The target is a 4'-phosphopantetheinyl transferase family protein from Streptomyces.

Target sequence: MGVDVEALRDVRVTELAGAALTAAEQQVVLGTPEPRRARAFLRCWTRKEAVLKAVGIGITTSLTTLETSAAEPGPVVVTTDIASSGPVQWRVSDVSVPQGWVAFLALLATADEAVTVQAA

Starting binder sequence: SILDYARGLLKKVRREVPGSPHGEYIKGLIEFYSKAIADAPSDKDRKNIETHMKVDILLAKQDVENYKKENGLN

Backbone model:
């Protein structure tokens, strides 16, 4: 289980994106219009941090290869392949927090979540 | 190095905004990452730790800049 929380605030995303994001995440975040770009980055970053905390050795993980599906507004499945045990899938979903914050929870995905099935 | 950069930033922050919590926050980042870098089990892991530190330090730097603007500081 991993949880991360971040205050929404102004950030200069262009200085951070190359170090923090995959190429696909950069396309989504940097393609977001300026008024909303900082929020898009912070959401993406917070999802990534939640997964890394769930893994437990997160600061040794390459940030630019951990894909979090930045274009998806709802729950996403993130795959990690950090240890010799093979790939692990995480379901990452929003946590309810006060306005001005974002938070995400990463849990091990079930077989249904890992394949495709979404509850109606 | 990112550690040297962060230490320089801490000195600047303590000089320019001594009443804010940013100095103690950046000091904590330096302490945490200094140990993590020293204990890194491989060059690959150390590079990844340094990249993670870079993101945290750049965010902290930008937070200080925002604080200064909000409080009318240079």
């Amino acid at each position: 289980m991993g949880v991360d929380v971040e205050a929404l605030r102004d950030v200069r995303v262009t200085e951070l994106a190359g170090a923090a994001l995959t190429a696909a995440e950069q396309q989504v975040v940097l393609g977001t219009p300026e008024p909303r770009r900082a929020r898009a980055f912070l959401r993406c970053w917070t999802r990534k941090e939640a997964v890394l905390k769930a893994v437990g050795i997160g600061i040794t993980t390459s940030l630019t290869t951990l894909e979090t599906s930045a274009a998806e507004p709802g729950p996403v499945v993130v795959t990690t392949d950090i240890a010799s045990s093979g790939p692990v899938q995480w379901r990452v979903s929003d946590v309810s927090v006060p306005q001005g914050w974002v938070a995400f929870l990463a849990l091990l995905a079930t077989a249904d979540e890992a394949v495709t099935v979404q509850a109606a | 190095s990112i550690l040297d950069y962060a230490r320089g930033l801490l000195k600047k922050v303590r000089r320019e905004v001594p009443g804010s919590p940013h100095g103690e926050y950046i000091k904590g980042l330096i302490e945490f990452y200094s140990k993590a870098i020293a204990d890194a089990p491989s060059d690959k892991d150390r590079k990844n730790i340094e990249t993670h530190m870079k993101v945290d330090i750049l965010l902290a730097k930008q937070d200080v800049e925002n604080y200064k603007k909000e409080n009318g500081l240079n």

All structures and outcomes described here are computed predictions, and none comes from an experiment.

## Mutant 1: T51A

The calculation is indifferent to T51A, so the starting design remains the incumbent. On binder helix 3, T51 rests against target A19, whereas alanine only grazes target L63. Binder K54 now leans on A19, which may make up for the loss.

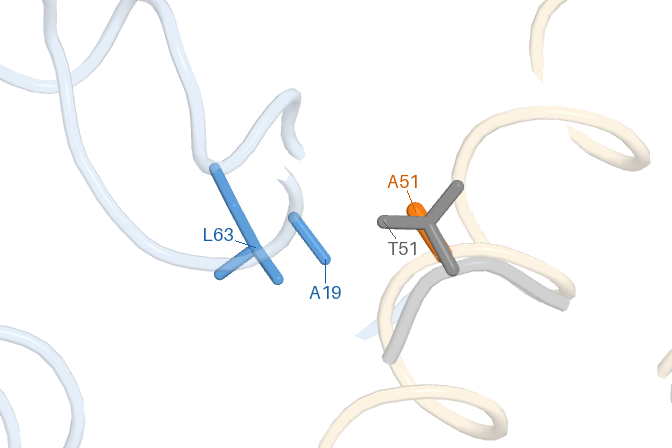
T51A beside target A19 and L63, with the old side chain gray, the new one orange and target residues blue. Dashes in these pictures mark polar contacts in a single prediction; some don't hold up in repeat predictions, and the text doesn't count them.

## Mutant 2: L58F

L58F comes out level with the incumbent and is not kept. Leucine and phenylalanine both lie against target L16 from this helix 3 position, and the larger ring finds no additional partner.

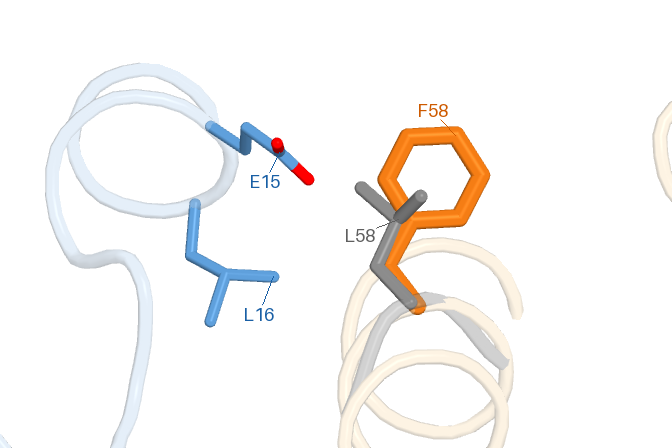
L58F with target E15 and L16.

## Mutant 3: N48S

N48S is neither favored nor disfavored, and the incumbent stands. On helix 3, N48 touches target T60, T61 and S62 and hydrogen-bonds to the T60 backbone. Serine bonds to the backbone of target I59, T60 and T61 but nestles only against T60. Added hydrogen bonding may be offset by reduced packing.

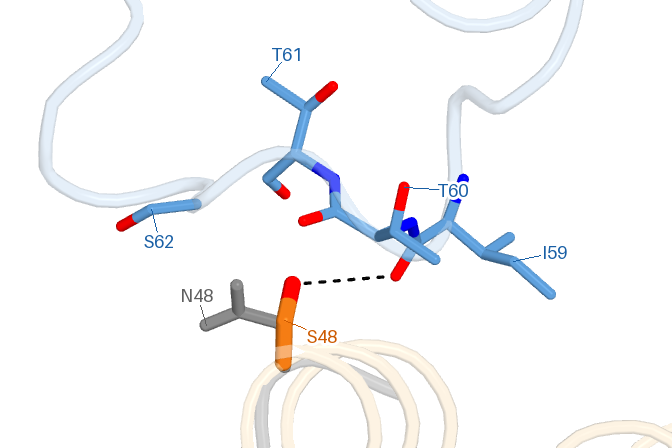
N48S with target I59, T60, T61 and S62.

## Mutant 4: K61R

With K61R the calculation shows no preference, so lysine stays. K61, on helix 3, has no steady target partner, while arginine forms a salt bridge with target E15. However, it also nears the positive target R12, and binder Q62 loses its hydrogen bond to E15 and its packing against R12. Gains and losses plausibly cancel.

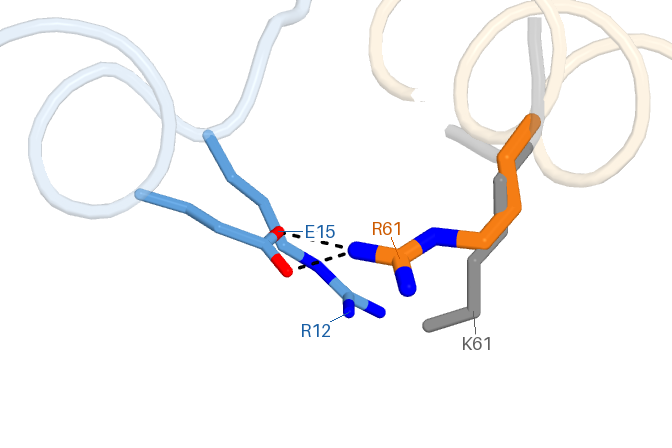
K61R with target R12 and E15.

## Mutant 5: K54Q

K54Q ties with the incumbent and is set aside. Either side chain merely brushes target A19 from helix 3, suggesting that the charge matters little here. Binder L59 loses touch with target V11 at no evident cost.

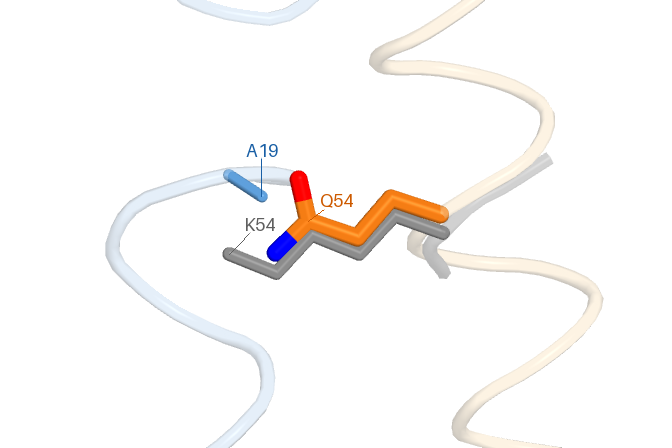
K54Q with target A19.

## Mutant 6: L58K

The calculation treats L58K as neutral, and leucine is retained. Lysine preserves the contact with target L16 and adds a hydrogen bond to the backbone of target E15. Leucine, phenylalanine and the hydrocarbon stem of lysine all seem able to cover L16 adequately.

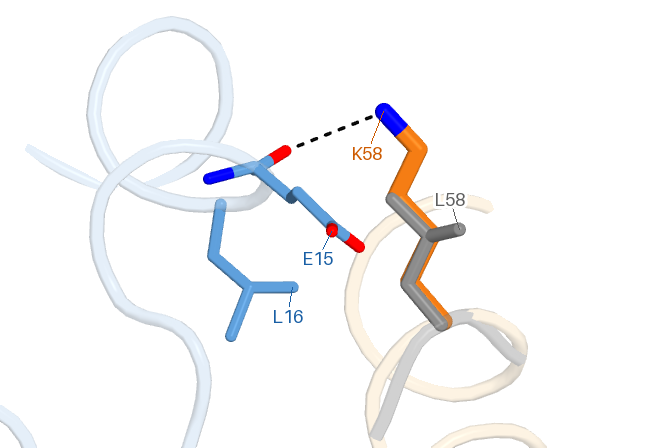
L58K with target E15 and L16.

## Mutant 7: N48T

N48T is favored by the calculation and becomes the incumbent. Threonine stays against target T60 and T61, giving up asparagine's contact with target S62 and its hydrogen bond to the T60 backbone. The backbone hydrogen bond between binder I49 and target I59 also disappears.

These losses do not explain the improvement. Possibly the compact, beta-branched threonine fits this stretch more snugly than asparagine or serine, although both of those make hydrogen bonds that it lacks.

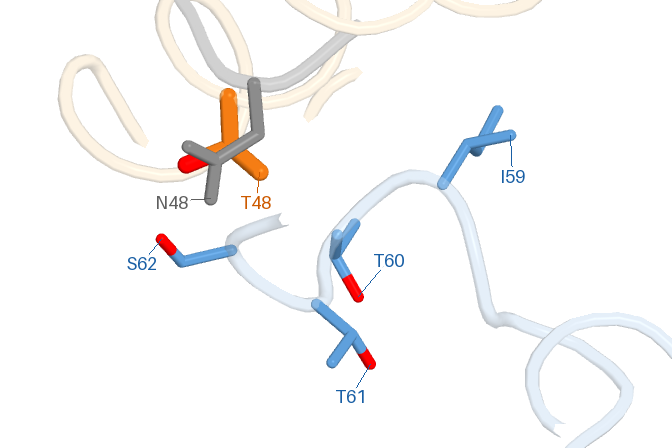
N48T with target I59, T60, T61 and S62.

## Mutant 8: D39N

Added to the N48T incumbent, D39N makes no appreciable difference and is dropped. Neither residue has a lasting target contact from this helix 2 position, consistent with its charge being dispensable.

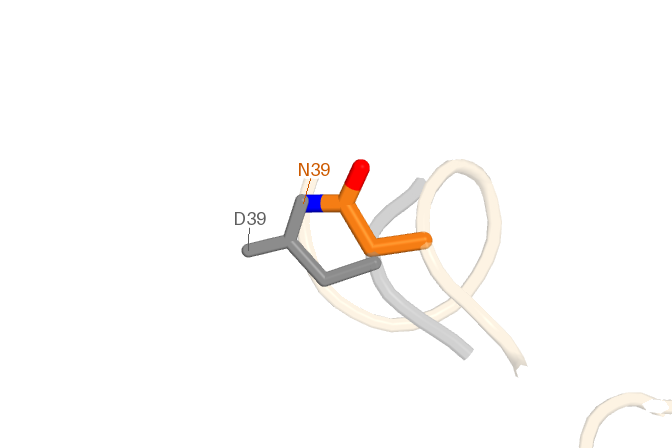
D39N, with no target residue near enough to draw.

## Mutant 9: Q62E

Q62E is disfavored by the calculation and discarded. On helix 3, Q62 lies along target R12 and hydrogen-bonds to its backbone and to target E15. Glutamate keeps the R12 contacts, adds a salt bridge to it and touches target V11, but no longer bonds to E15.

Meanwhile, binder E65 loses its own salt bridge to R12, and binder T51 and L59 part from target A19 and V11, respectively. The new charge pair appears to replace an existing one while loosening the packing elsewhere.

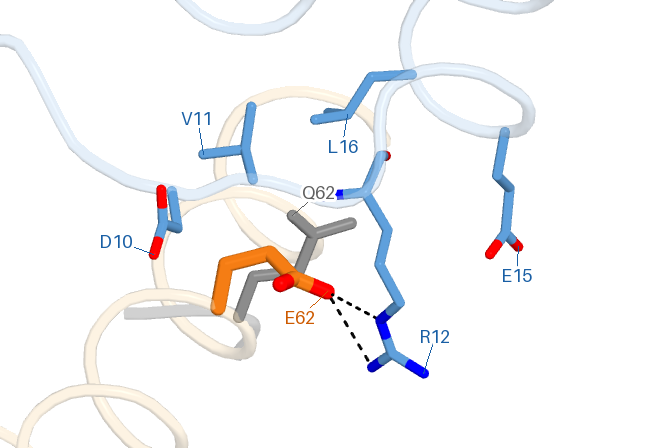
Q62E with target V11, R12, E15 and their neighbors.

## Mutant 10: L59M

L59M leaves the prediction essentially unchanged and is not adopted. From helix 3, L59 sits against target V11, L16 and W45. Methionine exchanges V11 for target F41, while binder Q62 picks up V11. The hydrophobic patch seems similarly well covered either way.

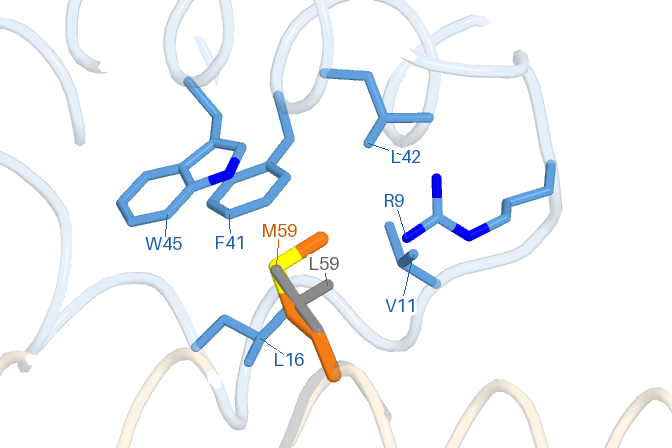
L59M among target residues including V11, L16, F41 and W45.

## Mutant 11: T48R

The calculation disfavors T48R, so threonine stays. Arginine touches target T60 and S62 and bonds to the T60 backbone, much as asparagine does, but lacks threonine's contact with target T61. Binder H52 also separates from target L52. A long side chain here may disturb the neighboring fit by more than a hydrogen bond repays.

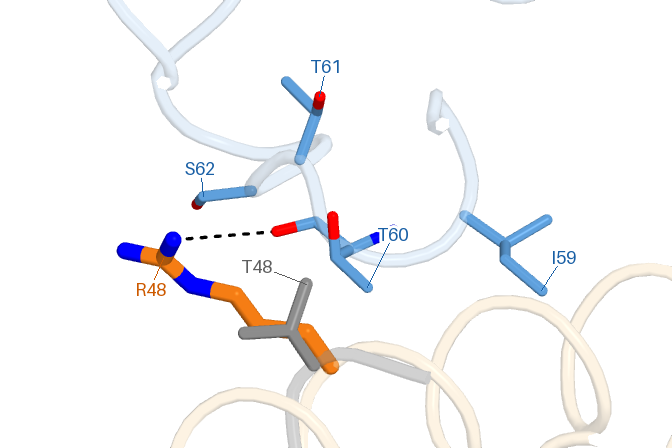
T48R with target I59, T60, T61 and S62.

## Mutant 12: Q62S

The calculation favors Q62S, which joins N48T in the incumbent. Serine keeps glutamine's hydrogen bond to the backbone of target R12, drops the bond to target E15, and settles against target V11 instead of R12.

E15 now meets binder L58 and forms a salt bridge with binder K61, although that lysine also approaches the like-charged R12. The shorter side chain probably preserves the useful backbone bond while leaving E15 available to its neighbors.

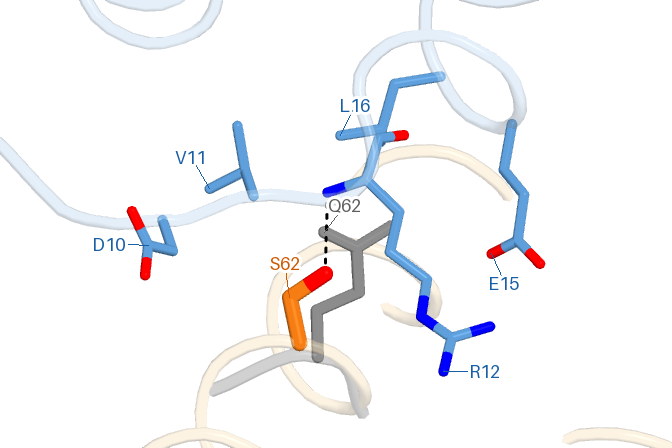
Q62S with target D10, V11, R12, E15 and L16.

## Mutant 13: S62W

S62W is disfavored relative to the new incumbent and is not kept. Tryptophan spreads across target V11, R12, E15 and L16 but lacks serine's hydrogen bond to the R12 backbone. Broader coverage apparently cannot replace that polar interaction.

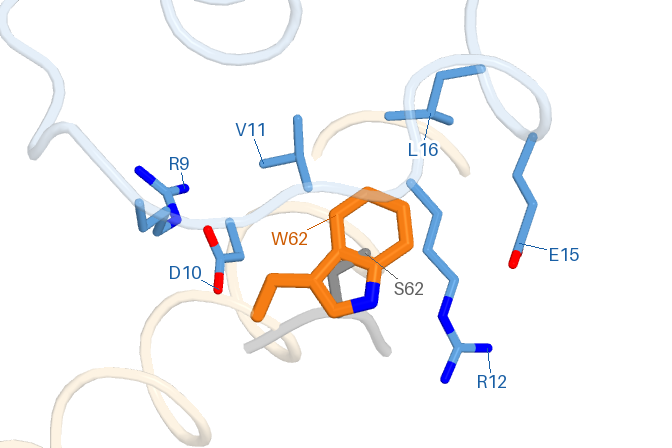
S62W among target residues including V11, R12, E15 and L16.

## Mutant 14: S62V

S62V is strongly disfavored by the calculation, and serine remains. Valine still touches target V11 but has no hydroxyl to bond with the backbone of target R12. Also lost are the salt bridge from binder K61 to target E15 and the hydrogen bond from binder N66 to the target D10 backbone.

Small size alone therefore seems insufficient. Valine may fare worse than tryptophan because it loses these neighboring interactions and covers no new surface in return.

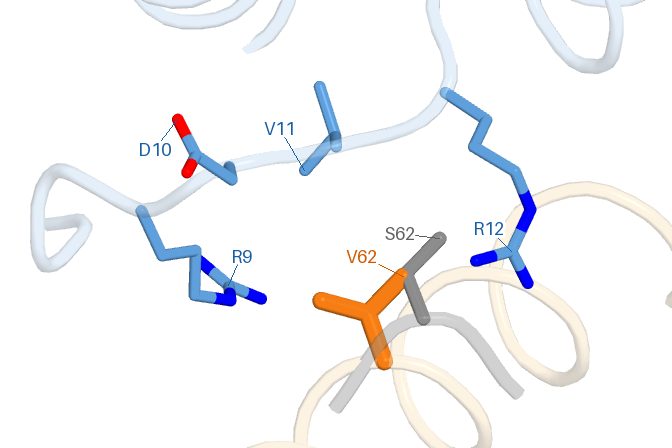
S62V with target R9, D10, V11 and R12.

## Mutant 15: H52F

The calculation disfavors H52F by a wide margin, leaving the incumbent in place. On helix 3, binder H52 nestles among target L52, I59 and L63 and hydrogen-bonds to the backbone of target G58 and T61. Phenylalanine has no ring nitrogens to make those bonds. It keeps L52 and L63 but leaves I59 for target W45, K48 and E49.

Binder F32 and I49 also lose I59, and binder T48 loses T61. New contacts, including a hydrogen bond from binder Y33 to target E49, do not compensate. Histidine likely holds this part of the interface in register.

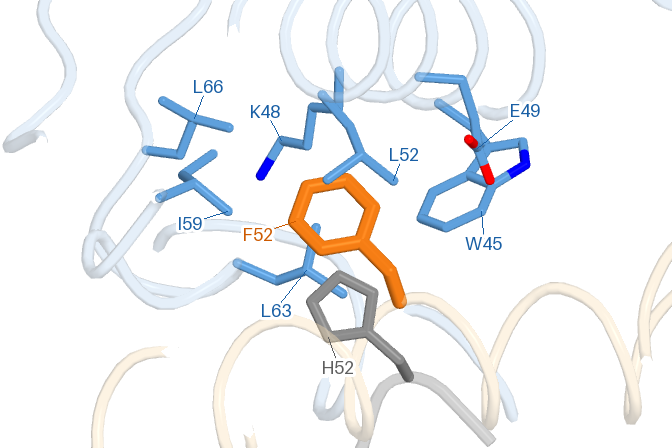
H52F among target residues including W45, E49, L52, I59 and L63.

## Mutant 16: D45E

D45E is a neutral substitution in the calculation and is not carried forward. On helix 3, D45 leans on target T60, which glutamate only skims, while binder K54 gains contact with target A19. Close packing at position 45 appears to matter little.

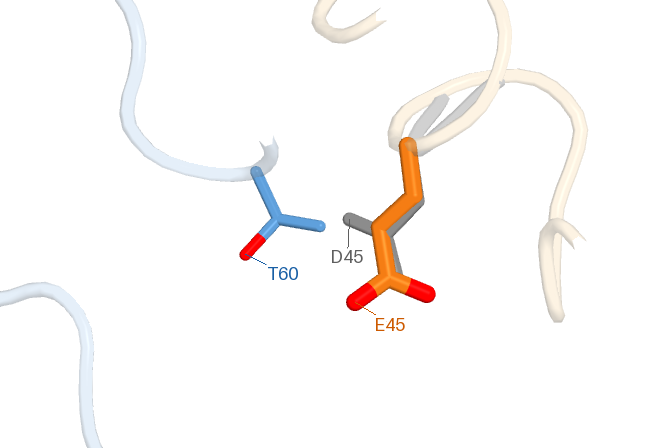
D45E with target T60.

## Mutant 17: I49L

I49L is heavily disfavored, and the incumbent holds. From helix 3, I49 spans target I59 and T60, whereas leucine reaches only I59. Binder T48 loses target T61, and binder H52 loses its bond to the target G58 backbone. The two side chains are isomers, so the cost probably comes from shape, with isoleucine's beta branch helping to seat its neighbors.

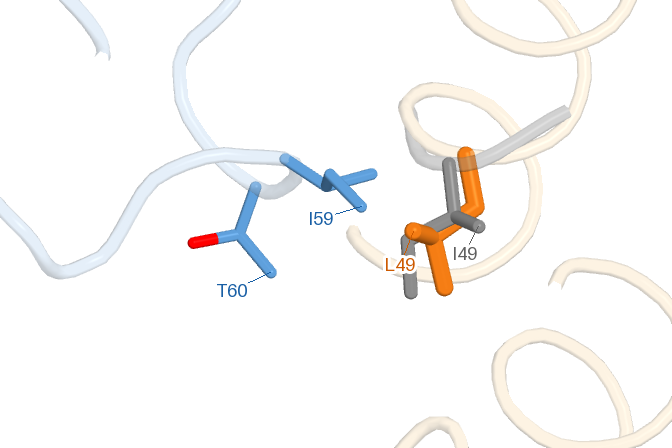
I49L with target I59 and T60.

## The final incumbent

The best design is mutant 12, carrying N48T and Q62S. The calculation strongly favors it over the starting design and predicts its interface with confidence.

Final binder sequence: SILDYARGLLKKVRREVPGSPHGEYIKGLIEFYSKAIADAPSDKDRKTIETHMKVDILLAKSDVENYKKENGLN

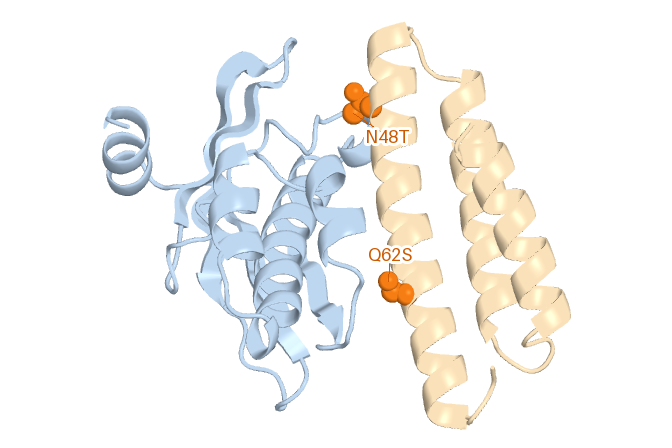
The final complex, with the target pale blue, the binder pale orange and side chains that differ from the start as orange spheres.

## What this target wants from a binder

The predictions favor an interface carried mainly by binder helix 3. Against the target stretch from G58 to L63, they prefer beta-branched T48 and I49, plus H52, which combines ring packing with backbone hydrogen bonds. Binder F32, from helix 2, also covers target I59.

In the middle, binder V55, L58 and L59 cover a hydrophobic surface that includes target V11, L16, A19 and W45. This region looks more forgiving, accepting phenylalanine or lysine at binder position 58 and methionine at 59.

At the target loop from R9 to R12, the predictions favor a small hydrogen-bonding side chain at binder position 62, with serine the best tried. Around it, binder K61, D63 and E65 pair with target E15, R9 and R12, respectively, and binder N66 bonds to the target D10 backbone.

The binder substitutions most disfavored are leucine at 49, phenylalanine at 52 and valine at 62, followed by arginine at 48 and glutamate or tryptophan at 62. Extra bulk or a new salt bridge is not enough in itself, and the predictions tend to favor side chains that fit closely against the target backbone.